Scientist: The target is a DUF1508 domain-containing protein from Betaproteobacteria. Its site spans several strands and loops, and the binder is a nanobody, with each chain numbered sequentially.

Target: MSASFQLKKSVDGQFYFSLRAADGLSVLRSETYTTLASARNGIESVRKNAGTESRYAFEKSANGKSYFNLKAANGQIIGSSPLYADPNGAKQAADTVRHHAATAPVHDA

Starting binder: QLQLVESGGGLVQAGGSMRLSCAASRNIAGDSVGWHRQAPGKQRELVAKIFGTSTDYADSVKGRFTISRDNTKNTVYLQMNSLKVEDTAVYYCAAYVMSEGETYWGQGTQVTVSS

Colleague: The structures and binding outcomes here are all computer predictions, not measurements.

Scientist: The first trial changes binder Gly30 to Thr in CDR1, where glycine only grazes target Ile77. Is that expected to hurt the interaction?

Colleague: No, it is predicted to help, and this becomes the running best. Thr30 rests against target Ile77, probably giving that hydrophobic side chain a partner that glycine cannot supply.

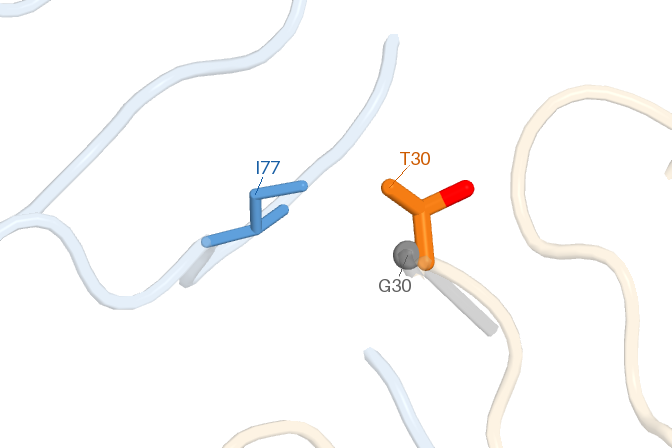
Gly30 to Thr beside target Ile77, with the old side chain gray, the new one orange and target residues blue. Here and below, any dashes link polar atoms that lie close in one sampled model; the description keeps to bonds found in a majority of the models.

Scientist: In CDR2, binder Gly52 brushes target Gln76. Does Gly52 to Leu do anything to modelled binding?

Colleague: Yes, it greatly weakens predicted binding, so Gly52 stays. No reliable pose emerges. A branched, nonpolar side chain may be a poor match for this spot beside a polar amide.

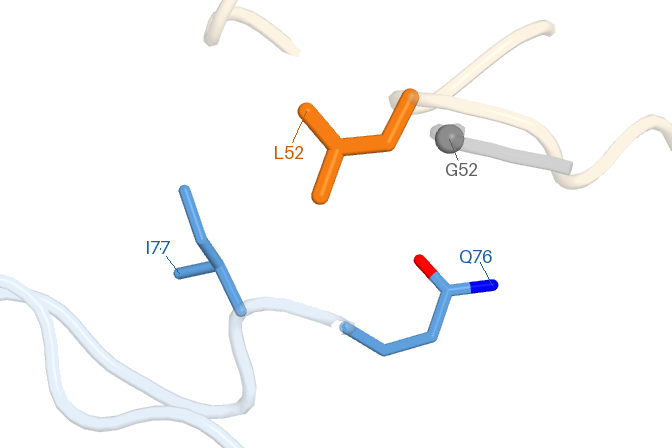
Gly52 to Leu, with target Gln76 and Ile77.

Scientist: Binder Gly101, in CDR3, scarcely meets target Arg29. Is the effect of Gly101 to Asp positive, negative or null?

Colleague: Strongly negative for predicted affinity. Aspartate lies against target Arg29 without forming a salt bridge, and binder His36 loses its hydrogen bond to target Asp12. The loop may need glycine's flexibility.

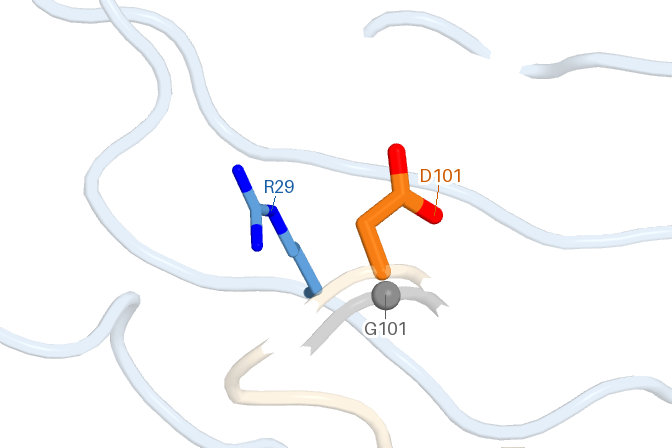
Gly101 to Asp, with target Arg29.

Scientist: Binder Glu100 hydrogen-bonds through its backbone to target Arg29. Give me a call on Glu100 to Trp: keep, cut or indifferent?

Colleague: Cut; modelled binding is far worse, with no trustworthy pose. Although the old bond uses the backbone, added bulk or lost charge could unsettle the loop near that arginine.

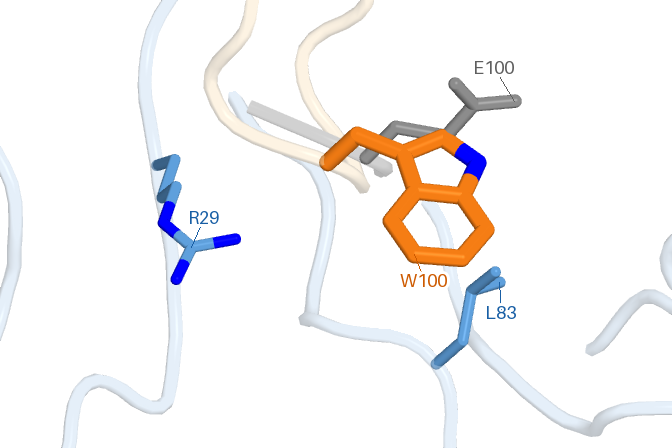
Glu100 to Trp, with target Arg29 and Leu83.

Scientist: Is the nanobody predicted to bind better with Gly52 to His, Asp56 to Asn and Glu100 to Tyr together? The old residues respectively graze target Gln76, hydrogen-bond to target Thr34 and make that backbone bond.

Colleague: No, it is predicted to bind far worse. Without a dependable pose, and with three simultaneous changes, the cause stays open.

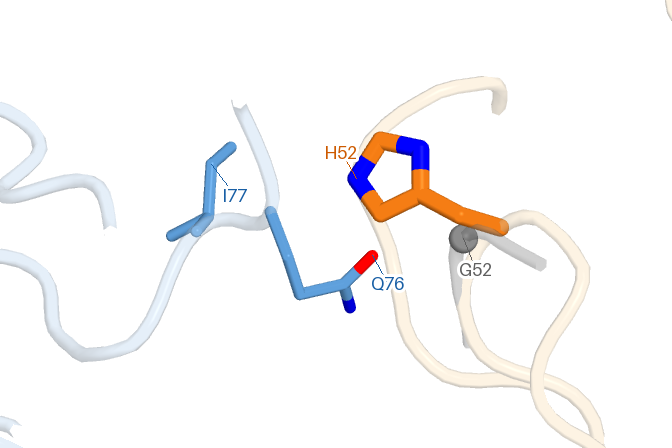
Gly52 to His, overlaid on the earlier pose, with target Gln76 and Ile77.

Scientist: Binder Lys49, in CDR2, forms a salt bridge with target Glu31 and bonds to target Thr32's backbone. Binder Ser99 contacts target Arg29, Tyr67 and Leu83. Would Lys49 to Asn, Gly52 to Leu and Ser99 to Gln hurt?

Colleague: Yes, predicted binding falls sharply, and the pose is uncertain. Asparagine cannot make the salt bridge, but Leu52 is already damaging alone, so the other changes are hard to judge.

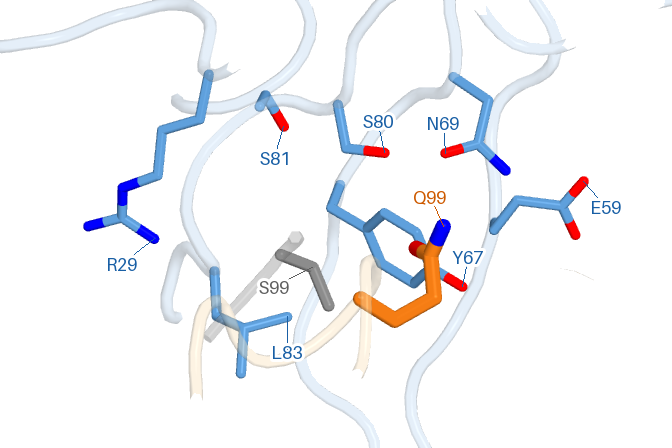
Ser99 to Gln, overlaid on the earlier pose, with target residues including Arg29, Tyr67 and Leu83.

Scientist: Binder Thr30 sits against target Ile77. Does Thr30 to Asp affect predicted binding?

Colleague: Yes, computed binding is much weaker, with no convincing placement, so Thr30 stays. A charged carboxylate is probably a poor neighbor for isoleucine, whereas threonine offers a methyl group.

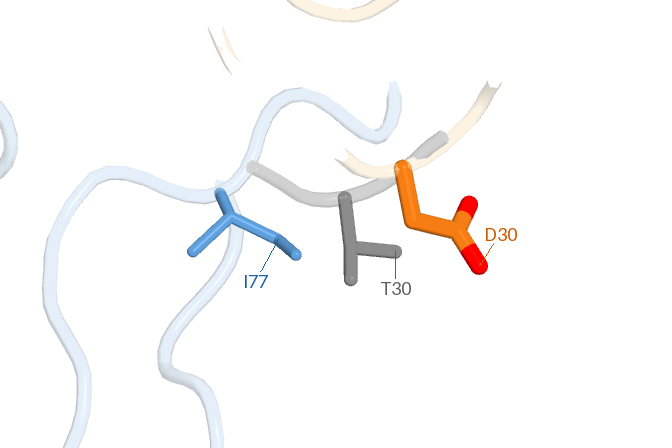
Thr30 to Asp, with target Ile77.

Scientist: Binder Phe51, in CDR2, nestles against target Glu31, Gln76 and Ile77, its backbone bonding to that glutamine. Which way does Phe51 to Trp move computed affinity?

Colleague: Steeply down in the prediction, leaving no reliable pose. Both residues are aromatic, which suggests that the larger indole does not fit this space.

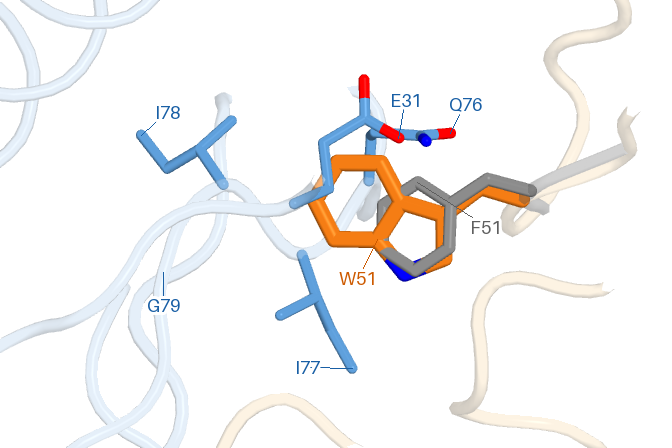
Phe51 to Trp, with target residues including Glu31, Gln76 and Ile77.

Scientist: Keep or cut the combination of Gly52 to Gln, Ser99 to Pro and Thr103 to Ser? Binder Gly52 skims target Gln76, binder Ser99 meets target Arg29, Tyr67 and Leu83, and binder Thr103 has no steady partner.

Colleague: Cut; predicted binding worsens. Gln52 lies against target Gln76 and Ile77, bonding to the latter's backbone, while Pro99 retains only target Leu83. Binder Thr53 and Tyr96 gain hydrogen bonds to target Gln76 and Arg29, but binder Phe51 leaves that glutamine and binder His36 loses its bond to target Asp12. The losses may outweigh the gains.

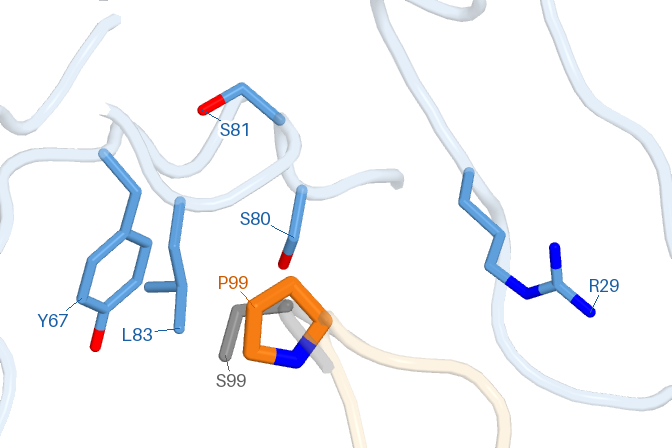
Ser99 to Pro, with target residues including Arg29, Tyr67 and Leu83.

Scientist: Binder Lys49 pairs with target Glu31, binder Phe51 rests on target Glu31, Gln76 and Ile77, and binder Met98, in CDR3, lies against target Ser30 and Glu31. Is predicted binding better with Lys49 to Arg, Phe51 to Lys and Met98 to Ile?

Colleague: No, it is predicted to be far worse, with no credible pose. Lost nonpolar packing could contribute, but no change is isolated.

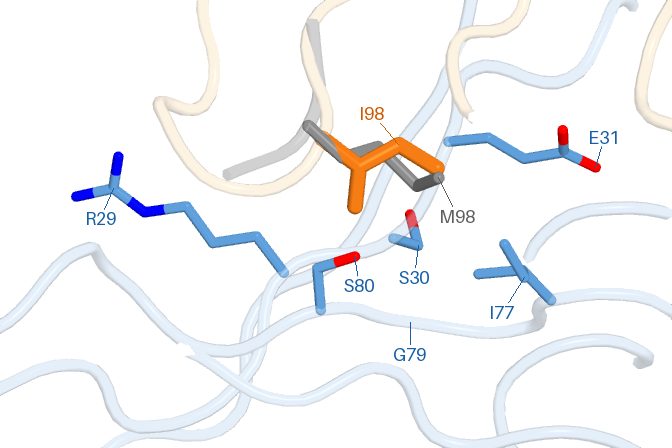
Met98 to Ile, with target residues including Ser30, Glu31 and Ser80.

Scientist: Binder Asp56, in CDR2, touches and hydrogen-bonds to target Thr34. Is Asp56 to Tyr expected to hurt the interaction?

Colleague: No, it is predicted to help, and Tyr56 joins Thr30 in the running best. Tyrosine leans on target Thr34 without the hydrogen bond. Binder Lys49 gains bonds to target Gln14 and Thr32, though binder His36 loses its bond to target Asp12. The ring's broad surface and a better-placed lysine plausibly repay those losses.

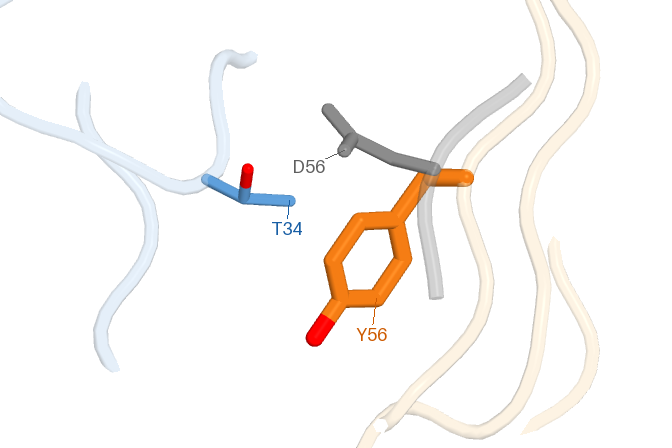
Asp56 to Tyr, with target Thr34.

Scientist: Binder Lys49 now engages target Gln14, Glu31 and Thr32. Does Lys49 to Thr do anything to modelled binding?

Colleague: Yes, it severely weakens predicted binding, and no clear pose remains. Threonine presumably lacks both the reach for those hydrogen bonds and the charge for the salt bridge.

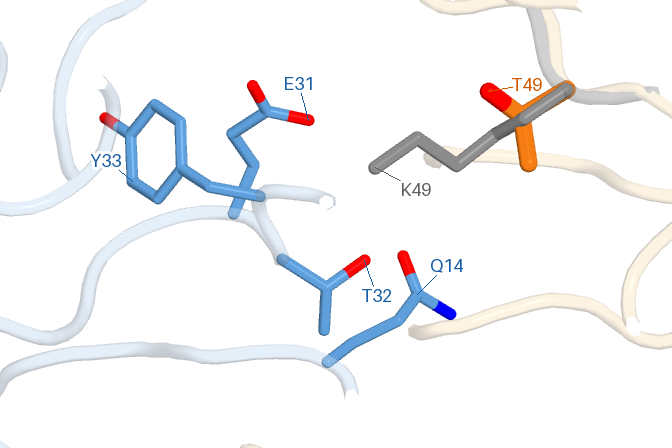
Lys49 to Thr, overlaid on the earlier pose, with target Gln14, Glu31, Thr32 and Tyr33.

Scientist: Binder Ser32, in CDR1, grazes target Glu31 and Thr32, binder Tyr56 covers target Thr34, and binder Met98 meets target Ser30, Glu31 and Gly79. What is the combined effect of Ser32 to Arg, Tyr56 to Phe and Met98 to Asp?

Colleague: Strongly negative for expected affinity, with the pose unresolved. Aspartate near target Glu31 might be repelled, though the other changes could matter too.

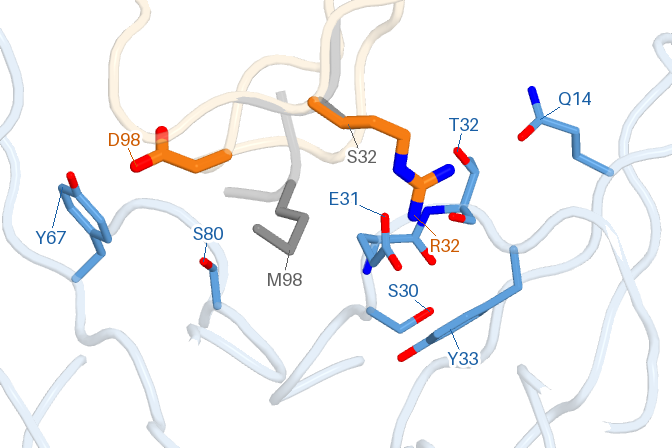
Met98 to Asp and Ser32 to Arg, overlaid on the earlier pose, with target residues including Ser30, Glu31 and Thr32.

Scientist: Binder Asp31, in CDR1, has no steady contact, while binder Gly52 still grazes target Gln76 and binder Ser99 meets target Arg29, Tyr67 and Leu83. Give me a call on Asp31 to Ala, Gly52 to Gln and Ser99 to Pro together: keep, cut or indifferent?

Colleague: Keep; predicted binding improves, and all three enter the running best. Gln52 again engages target Gln76 and Ile77. Pro99 now fits against target Tyr67, Ser80 and Leu83, with backbone bonds to target Arg29 and Leu83. Binder Met98 gains target Ser80, while binder Phe51 leaves target Gln76 and binder Tyr96 loses its bond to target Ser30's backbone. Proline may stiffen the loop usefully, but the same Gln52 and Pro99 fare worse with Asp31, Asp56 and Ser103 in the binder, so context seems to matter and no single change earns the credit.

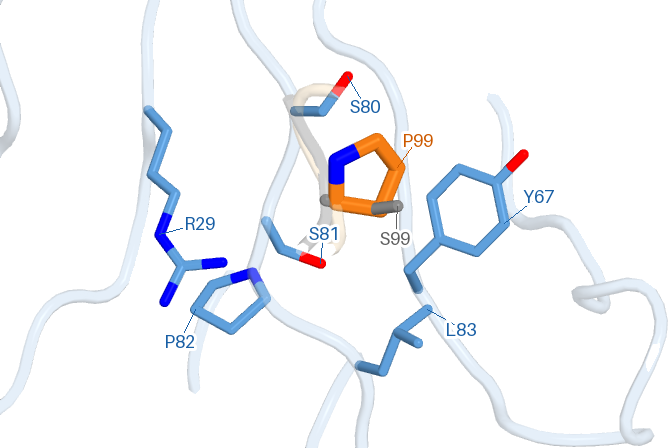
Ser99 to Pro, with target residues including Arg29, Tyr67, Ser80 and Leu83.

Scientist: Binder Met98 now lies across target Ser30, Glu31 and Ser80. Is computed binding better with Met98 to Glu?

Colleague: No, predicted binding worsens greatly. Glutamate forms a salt bridge with target Arg29, but the pose shifts. Binder Asn27 picks up target Ser61, Asn63 and Leu83, while binder Thr30 and Phe51 leave target Ile77 and binder Lys49 loses target Gln14. The new contacts apparently cannot replace the old.

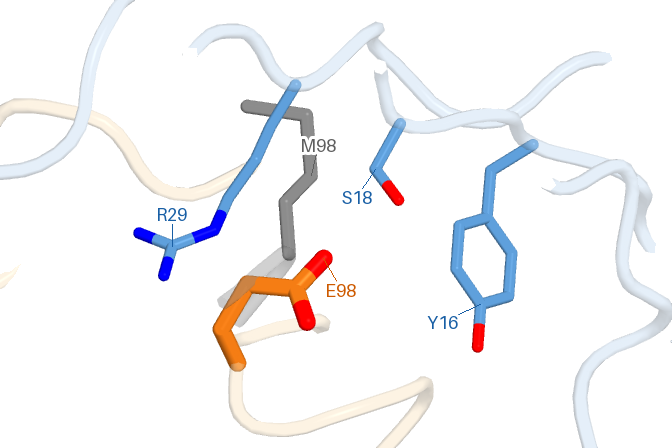
Met98 to Glu, with the old binder overlaid on the new pose, beside target Tyr16, Ser18 and Arg29.

Scientist: Binder Arg26 just reaches target Ala62, binder Gln52 holds target Gln76 and Ile77, and binder Met98 keeps its packing. Are Arg26 to Trp, Gln52 to Thr and Met98 to Tyr expected to hurt?

Colleague: Yes, binding is predicted to be far worse. There is no reliable pose, so contacts cannot explain it.

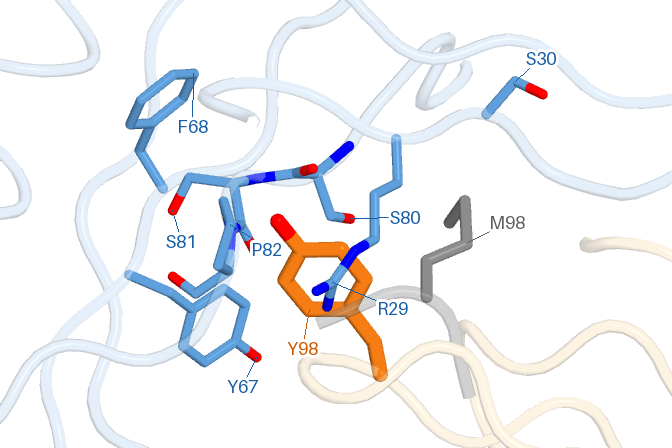
Met98 to Tyr, overlaid on the earlier pose, with target residues including Arg29, Ser30, Tyr67 and Ser80.

Scientist: Which design is best overall?

Colleague: The one carrying Thr30, Ala31, Gln52, Tyr56 and Pro99. It is predicted to bind far better than the start, with a confidently modelled interface.

Final binder: QLQLVESGGGLVQAGGSMRLSCAASRNIATASVGWHRQAPGKQRELVAKIFQTSTYYADSVKGRFTISRDNTKNTVYLQMNSLKVEDTAVYYCAAYVMPEGETYWGQGTQVTVSS

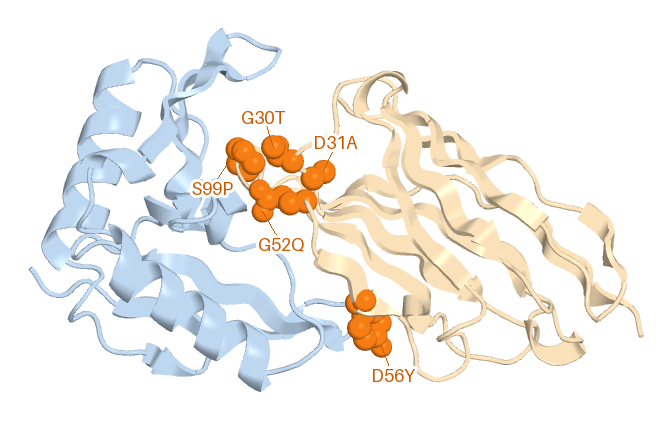
The whole final complex, target pale blue and binder pale orange, with side chains that differ from the start as orange spheres.

Scientist: What does this target want from a binder?

Colleague: The predictions favor surrounding target Ile77 with uncharged binder residues: a small Thr30, a Phe51 ring and a Gln52 that can bond to its backbone. They favor a long, positive Lys49 for target Gln14, Glu31 and Thr32, and an aromatic Tyr56 on target Thr34. In CDR3, Tyr96 and a flexible, nonpolar Met98 cover target Glu31 and its neighbors, while Pro99, in this combination, meets target Arg29, Tyr67 and Leu83.

In the binder, the predictions disfavor acidic side chains at 30, 98 and 101, tryptophan at 51 or 100, leucine at 52 and a short, neutral residue at 49. A new salt bridge looks like a poor trade when it displaces the packing on target Ile77.